# Side chain replacements in a nanobody against YcgR

The target is the flagellar brake protein YcgR from *Thauera aminoaromatica*: MAELSTPSPASPAPLDGGRGDELEKFTLRGARQILQLLQDLITHRGLITAHTGGGHSFMTAVLKVDEERGRVVLDPSPDPQANRRALAAPRLTCVTQLDGIRIQFPLVGLGEGQDKGRPALFAPLPAEMLRLQRREFYRLQVPLAHELSCLLKAEDLARKPVEVSARVIDIGAGGVAVVVPTGAAEFVIGGTLPACRLALPDGEPIELDLEVRNLNRQTQRNGTEQLRVGLRFAALPRAADTRIQRYIFKTERALNAKARGGL

The starting nanobody, numbered sequentially like the target, is: QVQLVESGGGMVQPGGSLRLSCAASGFTFATYAMSWVRRAPGKGPEWVSYISPFGASRDYADSVKGRFTISRDNAKNTLYLQMNSLKPEDTALYYCARDLDSWQSGKFDIWGQGTQVTVSS

Co-folded model of the target and the binder:
Amino acid sequence: MAELSTPSPASPAPLDGGRGDELEKFTLRGARQILQLLQDLITHRGLITAHTGGGHSFMTAVLKVDEERGRVVLDPSPDPQANRRALAAPRLTCVTQLDGIRIQFPLVGLGEGQDKGRPALFAPLPAEMLRLQRREFYRLQVPLAHELSCLLKAEDLARKPVEVSARVIDIGAGGVAVVVPTGAAEFVIGGTLPACRLALPDGEPIELDLEVRNLNRQTQRNGTEQLRVGLRFAALPRAADTRIQRYIFKTERALNAKARGGL
Amino acid sequence: QVQLVESGGGMVQPGGSLRLSCAASGFTFATYAMSWVRRAPGKGPEWVSYISPFGASRDYADSVKGRFTISRDNAKNTLYLQMNSLKPEDTALYYCARDLDSWQSGKFDIWGQGTQVTVSS
């Protein structure tokens, strides 16, 4: 019997698109911290997804940190096109996960070359590395059966107040994503929606202020257009944070139990 | 349990070819650099070839350069050595080895049982 292969890790997408300011407090910029974290990736065999832009990426690993020359050594792709895209890209966004810790860092100035006859990709050490615990990046996909909703206090095209009940499609420590019919309200990236109400299944709705971080138009199977709105919690009271974390934990455990039993 | 199992050895005349395989199990194959090492009769181990985790960086001992080609298939957890233009001095027990250091420290922690290659004149 062939050995059951371990599932490949999902190709993680970079944390970007309006998250830079919220992530600043998790960003390492000390040279010693960066060197140690890169060395940890080598020691623990971190698999890295390197994003070159345009939806393209390739798998790699840090082979060596050359402290004397101030550079990292990466394993080239066996796909020559991936290497060409990487060398042409203005920056490489590297994403990996190690023991529940998400690590993300940019590499600029990537070049190709050899070290002692072995071909590799080289770049200066990154100026920063993002290091996140699972809590800081995880988004629970909300089961449809939960019918989670958020009452948004927004404005229409005429700048008149409107209330929009939006279905919550994902939820994390820092915010939610919701869907609304296109045209239900006007949303502006950076705009603030005060005194919205997030309805969790147990207890009173949570009153909170939201900031619009991203907007995506989506077309459903029946041709109906809807708008996916990414919303950040502007200031989250500790009691509300506790309720949100409890919901995420309970739901995730229930989903994991169902997936194991439903195989 | 970590295992490496070599196969594909045999007897061949000088100038012949063989393809060795090494099946890996019990660990995440794609995260390790791999090497072939051989032991000729009455001699110590000799490093033969190296391949990086994703396979694009490869290196060879001078004695086999141009004749041997290392490759890997990470989807099948398998390492290969294509040996062409074989010479009597290639006669050896061939091992695949897992490299703890991805950049040629030569620190091999796990070895297979080996597969015998005999090139008789």
């Amino acid at each position: 019997m062939a050995e059951l292969s371990t599932p490949s890790p999902a190709s993680p997408a970079p944390l970007d698109g309006g998250r830079g300011d919220e992530l600043e407090k998790f960003t390492l910029r000390g040279a010693r911290q960066i060197l140690q974290l890169l060395q940890d990736l080598i020691t623990h065999r971190g698999l890295i997804t390197a994003h070159t832009g345009g939806g393209h990426s390739f798998m790699t690993a840090v082979l060596k940190v050359d402290e004397e020359r101030g550079r990292v050594v990466l394993d080239p792709s066996p796909d020559p096109q991936a290497n060409r895209r990487a060398l042409a890209a203005p920056r490489l966004t590297c994403v990996t996960q190690l023991d529940g810790i998400r690590i993300q860092f940019p590499l600029v100035g990537l070049g190709e070359g050899q070290d002692k006859g072995r071909p590799a990709l080289f770049a200066p050490l990154p100026a920063e590395m993002l290091r996140l615990q699972r809590r800081e990046f995880y988004r629970l996909q909300v089961p449809l059966a939960h019918e989670l909703s958020c009452l948004l206090k927004a404005e229409d095209l005429a700048r008149k107040p409107v209330e929009v009940s939006a279905r919550v499609i994902d939820i994390g420590a820092g915010g939610v994503a919701v869907v609304v019919p296109t045209g239900a309200a006007e949303f502006v990236i950076g705009g603030t929606l005060p005194a919205c109400r997030l309805a969790l299944p147990d207890g009173e709705p949570i009153e909170l202020d939201l900031e619009v971080r991203n907007l995506n138009r989506q077309t459903q199977r029946n041709g109906t257009e809807q708008l996916r709105v990414g919303l950040r919690f502007a200031a989250l009271p500790r009691a509300a944070d506790t309720r949100i974390q409890r919901y995420i934990f309970k739901t995730e455990r229930a989903l994991n139990a169902k997936a194991r039993g439903g195989l | 349990q970590v295992q490496l199992v070599e196969s594909g050895g045999g007897m061949v005349q000088p100038g012949g070819s063989l393809r060795l395989s090494c099946a890996a199990s019990g660990f995440t194959f794609a995260t390790y650099a791999m090497s072939w090492v051989r032991r000729a009769p009455g001699k110590g181990p000799e490093w033969v070839s190296y391949i990086s985790p994703f396979g694009a960086s490869r290196d060879y001992a001078d004695s086999v350069k141009g004749r041997f080609t290392i490759s890997r298939d990470n989807a099948k957890n398998t390492l290969y050595l294509q040996m062409n233009s074989l010479k009597p001095e290639d006669t050896a027990l061939y091992y695949c080895a897992r490299d703890l250091d991805s950049w040629q420290s030569g620190k091999f922690d796990i070895w297979g049982q080996g597969t015998q290659v005999t090139v008789s004149s």

All structures and effects described here come from computation, and none has been measured experimentally.

## The CDR2 loop and its neighbors

The first mutant changes the nanobody's phenylalanine 54 to isoleucine. In the starting design, our initial template, Phe54 rests against target Leu47, Met59, Thr60 and Asp75, and its backbone hydrogen bonds to Asp75. Predicted engagement of the target wanes sharply. The mutant cannot be placed reliably, perhaps because isoleucine branches next to the backbone and crowds that bond.

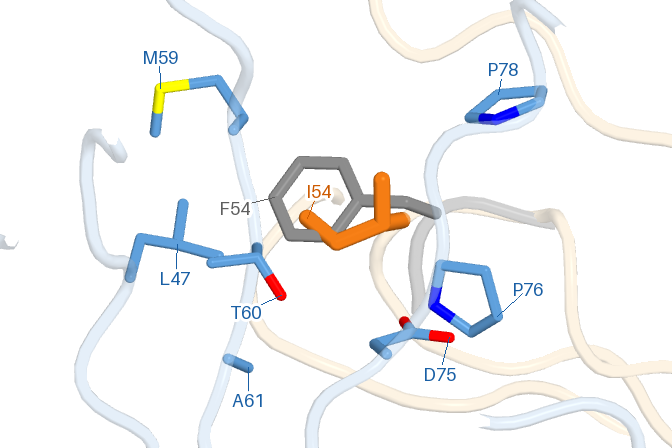
Phenylalanine 54 to isoleucine near target Leu47, Met59, Thr60 and Asp75, with the old side chain gray, the new one orange and target residues blue. The close-ups each come from a single predicted structure, whose polar contacts are dashed; the text follows the consensus of the predictions, so the two can differ.

The next mutant combines arginine 58 to leucine with serine 102 to isoleucine. Arg58 grazes target Pro119, while Ser102, in CDR3, hydrogen bonds to target Arg45 and touches Leu63. Modeling suggests that the binder loses much of its affinity. With two replacements and no dependable structure, neither can be singled out.

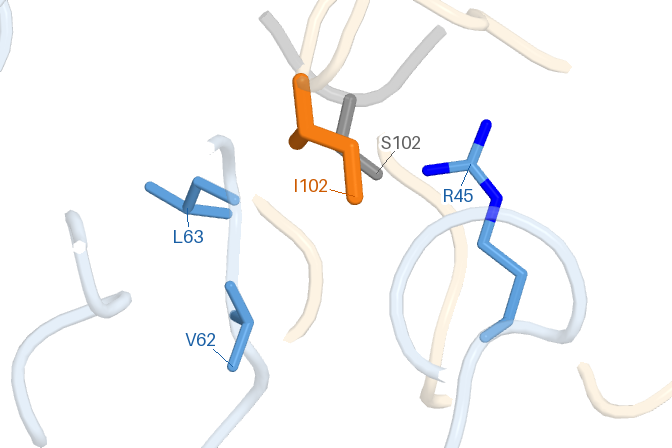
Serine 102 to isoleucine beside target Arg45, Val62 and Leu63.

Let's talk about tyrosine 50 to glutamate together with phenylalanine 54 to methionine. Tyr50 lies against target Arg118, and Phe54 covers the patch around target Met59. The pair is predicted to hurt binding badly, and no clear pose emerges. Glutamate could in principle attract arginine, but removing two aromatic rings may cost too much packing.

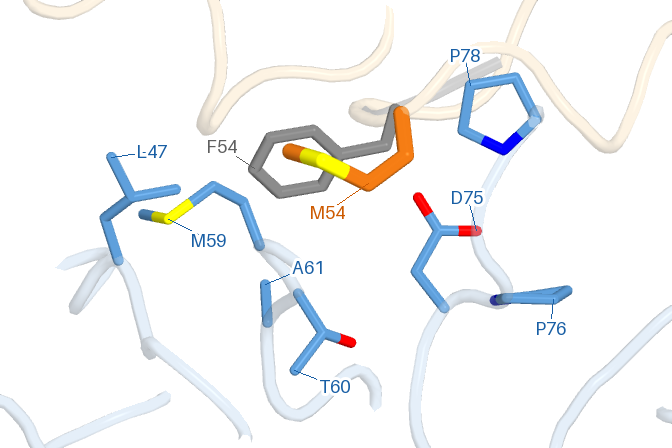
Phenylalanine 54 to methionine among target Leu47, Met59, Thr60 and Asp75.

Another mutant changes phenylalanine 54 to leucine, on that same patch, and arginine 58 to lysine, at the edge of target Pro119. Predicted affinity goes up, and this mutant becomes the template. Leu54 keeps the contacts with target Met59, Thr60 and Asp75, including the backbone hydrogen bond, but loses Leu47. Lys58 only brushes target Gly117 and Pro119. Leucine branches farther from the backbone than isoleucine and may fit more easily, although the gain could come from either replacement.

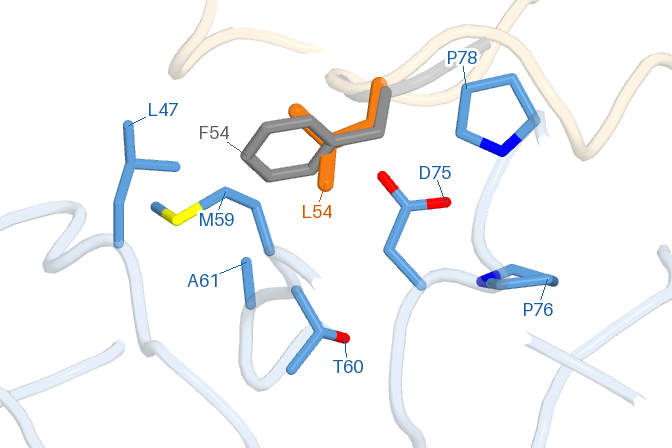
Phenylalanine 54 to leucine among target Leu47, Met59, Thr60 and Asp75.

## Around target Lys64 and Arg118

On this template, aspartate 59 to glutamine is paired with glutamine 104 to glutamate. Asp59, in CDR2, forms a salt bridge with target Arg118, while Gln104, in CDR3, skims target Lys64, Lys116 and Arg118. Modeled engagement falls steeply, leaving no trustworthy pose. Neutral glutamine cannot maintain the salt bridge, which is a plausible cause, though Glu104 may contribute.

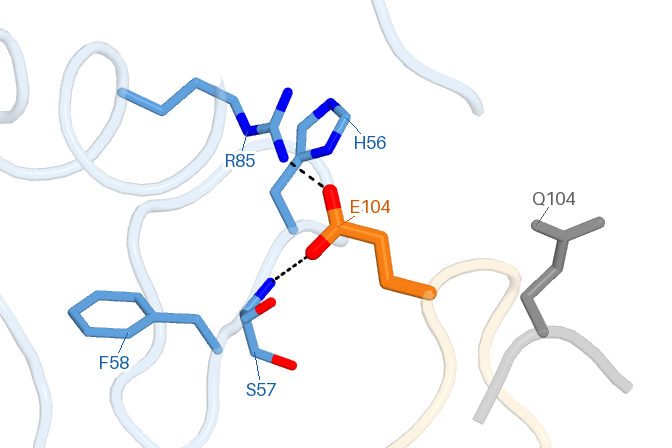
Glutamine 104 to glutamate, with the template laid onto the mutant's pose, near target His56, Ser57, Phe58 and Arg85.

Now take alanine 30 to arginine with glutamine 104 to aspartate. Ala30, in CDR1, makes only glancing contact with target Leu47, as Gln104 does with the target's basic residues. Modeling suggests that the binder gains affinity, and both replacements enter the template. Arg30 leans on target Leu47, and Asp104 forms a salt bridge with target Lys64. Either contact could explain the gain. Unlike the previous mutant, this one adds an acid near the positive patch while keeping the binder's Asp59.

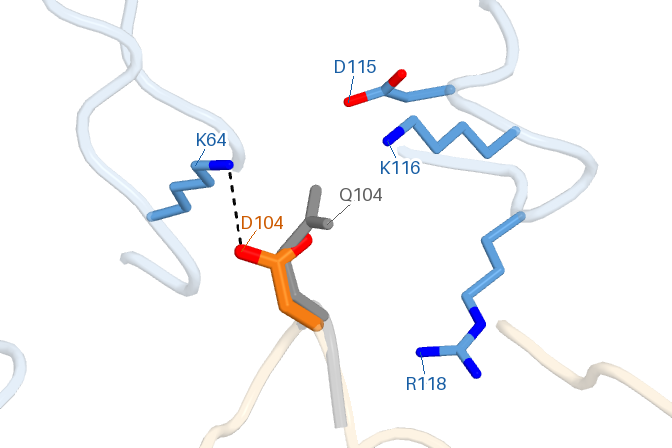
Glutamine 104 to aspartate beside target Lys64, Asp115, Lys116 and Arg118.

## Where CDR2 and CDR3 meet the target

Consider alanine 56 to serine, in CDR2, where the alanine methyl group sits against target Pro76. The replacement is predicted to hurt binding severely. No reliable pose shows why, but the added hydroxyl may be too bulky or too polar beside the proline ring.

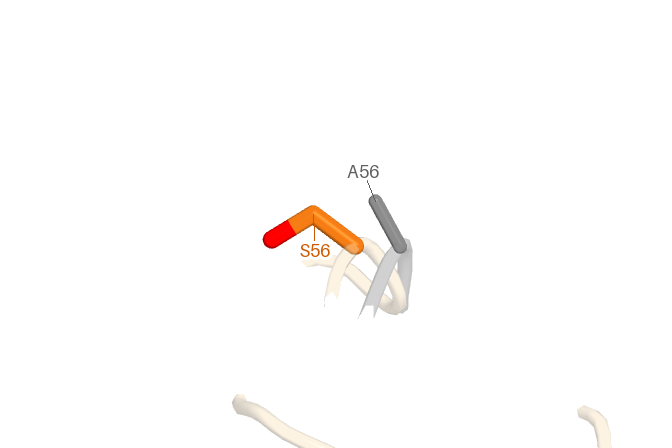
Alanine 56 to serine, with the template laid onto the mutant's pose.

In CDR3, the next replacement is tryptophan 103 to tyrosine. Trp103 contacts target Leu63, Lys64, Val73, Asp115, Arg118 and Ala120, with a hydrogen bond to Asp115 and a backbone one to Arg118. Predicted affinity goes far down, and the pose becomes uncertain. Tyrosine's single ring probably cannot fill the space occupied by the larger indole.

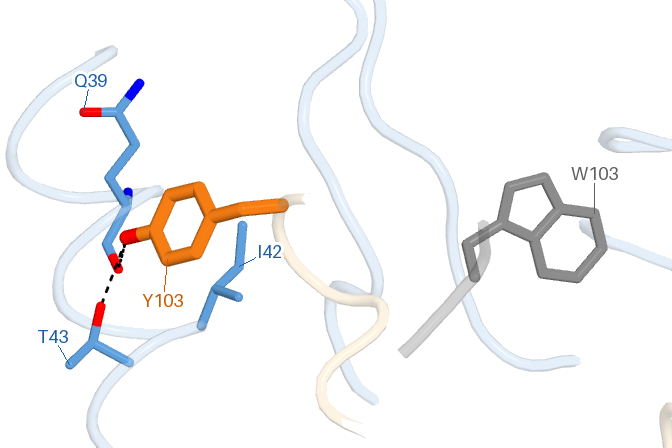
Tryptophan 103 to tyrosine, with the template overlaid on the mutant's pose, near target Gln39, Ile42 and Thr43.

Back in CDR2, lysine 58 to glycine removes a side chain that lightly touches target Gly117 and Pro119. Predicted engagement wanes greatly, with no convincing placement on the target. Such faint contacts do not explain the loss. Glycine may instead loosen the backbone that positions the binder's Ser57 and Asp59.

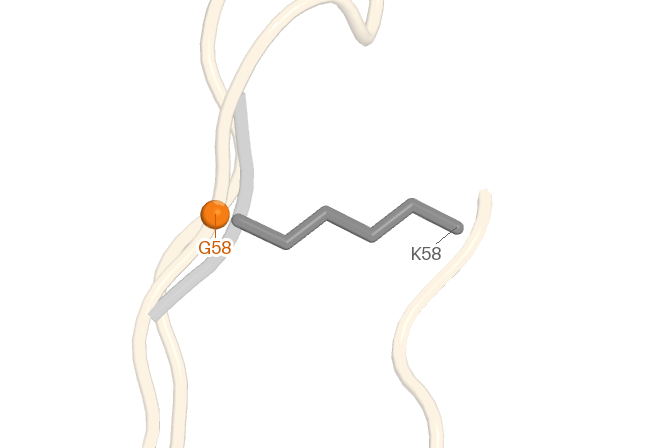
Lysine 58 to glycine, with the template overlaid on the mutant's pose.

One position earlier comes serine 57 to glycine. The binder's Ser57 rests on target Pro119 and hydrogen bonds to its backbone. Modeling suggests a large loss of affinity and yields no dependable complex. The missing hydroxyl is a likely cause, possibly compounded by a more flexible loop.

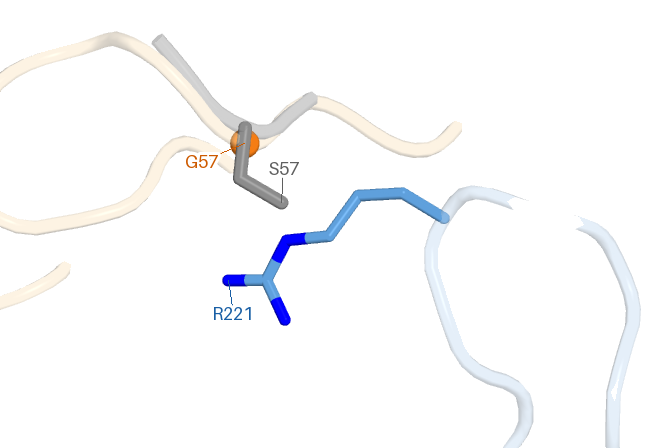
Serine 57 to glycine, with the template laid onto the mutant's pose, near target Arg221.

Let's turn to alanine 56 to glycine combined with serine 102 to leucine. Ala56 touches target Pro76, while Ser102 hydrogen bonds to target Arg45 and contacts Leu63. The pair is predicted to help binding greatly, and both replacements join the template.

Gly56 trades the Pro76 contact for a backbone hydrogen bond to target Asp75. Leu102 gives up the bond to Arg45 and nestles against target Ile42 and Leu63. Elsewhere, Leu54 now reaches target Leu47, and Trp103 loses its hydrogen bond to target Asp115. Glycine may let CDR2 settle closer while leucine buries a hydrophobic surface, but their contributions cannot be separated.

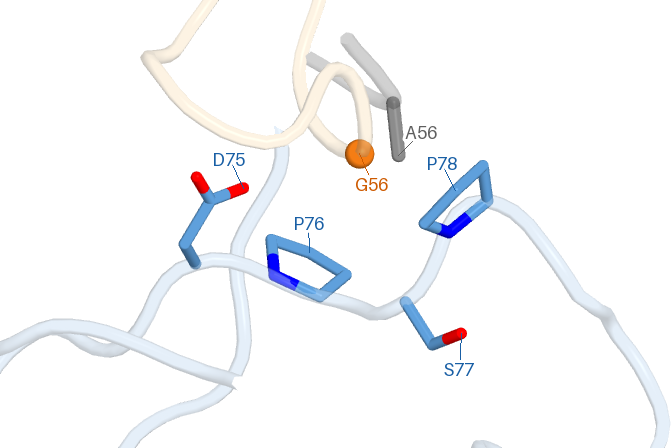
Alanine 56 to glycine beside target Asp75, Pro76, Ser77 and Pro78.

The following mutant carries threonine 31 to aspartate and glycine 56 to isoleucine. Thr31, in CDR1, lies against target Arg45 and Leu47, and Gly56 bonds to target Asp75. Predicted affinity drops sharply, and no pose is well supported. Isoleucine may be too large for its position, and a charge may be unwelcome beside target Leu47.

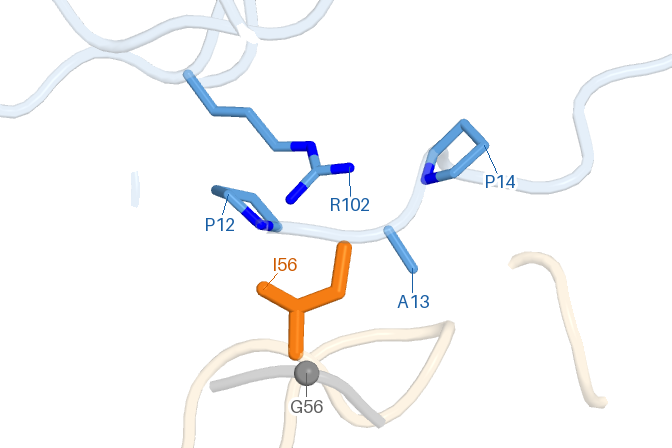
Glycine 56 to isoleucine, with the template overlaid on the mutant's pose, near target Pro12, Ala13, Pro14 and Arg102.

Next, glycine 56 to arginine accompanies leucine 102 to serine. These alter the residue bonded to target Asp75 and the one covering target Ile42 and Leu63. Computed engagement weakens greatly, and the new contacts cannot be read with confidence. Earlier templates tolerate Ser102, so suspicion falls on the bulky arginine, though losing leucine's packing may add to the cost.

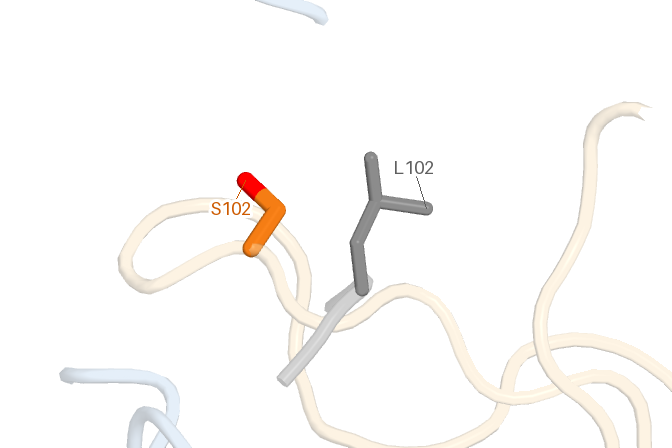
Leucine 102 to serine, with the template laid onto the mutant's pose.

Within CDR2, leucine 54 to valine is paired with glycine 56 to asparagine. Both original residues make backbone hydrogen bonds to target Asp75, and Leu54 also covers target Leu47, Met59 and Thr60. Modeling suggests that the binder loses much of its affinity, with no reliable pose. Either replacement could be responsible, since valine branches beside the backbone as isoleucine does, and asparagine adds bulk at position 56.

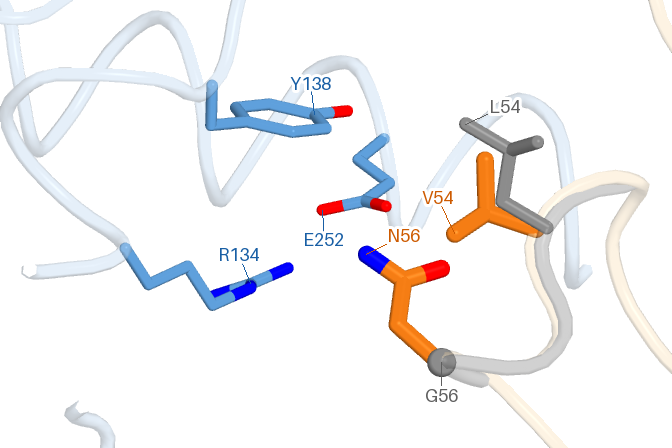
Leucine 54 to valine and glycine 56 to asparagine, with the template overlaid on the mutant's pose, near target Arg134, Tyr138 and Glu252.

## The whole interface

The best design overall is the template carrying Arg30, Leu54, Gly56, Lys58, Leu102 and Asp104: QVQLVESGGGMVQPGGSLRLSCAASGFTFRTYAMSWVRRAPGKGPEWVSYISPLGGSKDYADSVKGRFTISRDNAKNTLYLQMNSLKPEDTALYYCARDLDLWDSGKFDIWGQGTQVTVSS

Its interface is modeled with confidence, and its predicted binding is far stronger than that of the starting design.

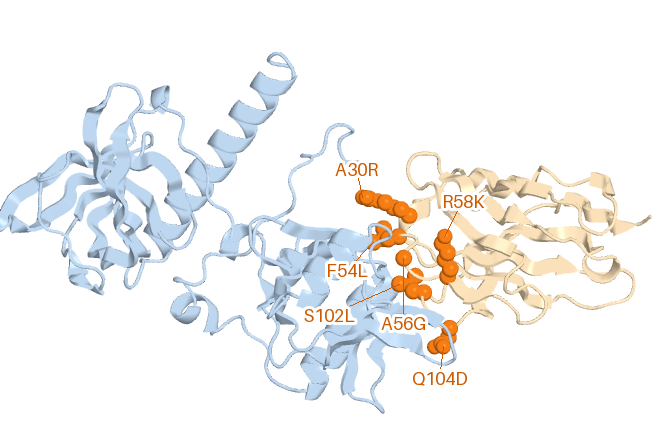
The final complex, with the target pale blue, the binder pale orange and side chains that differ from the start as orange spheres.

The predictions favor a CDR2 that fits closely around target Asp75, hydrogen bonding through Ser52 and the backbones of Leu54 and Gly56. Position 54 suits leucine and accepts phenylalanine. Position 56 needs to be tiny, since every mutant with more than alanine there fares poorly. Ser57 should keep its hydroxyl for target Pro119, and position 58 does best with lysine or arginine.

In CDR3, the predictions favor leucine at 102 against target Ile42 and Leu63, and the full tryptophan ring system at 103. Aspartates at 59 and 104 complement target Arg118 and Lys64, respectively, while the binder's Tyr50 and Ser105 also engage Arg118. CDR1 residues 30 to 32 cover target Arg45 and Leu47.

The clearest things to avoid, each tested alone, are isoleucine at 54, serine at 56, glycine at 57 or 58, and tyrosine at 103. Losing Tyr50 or Asp59, or introducing Asp31 or Ile102, looks risky but is tested only alongside another change. The favored replacements also come in pairs, so the predictions support them most firmly in those combinations.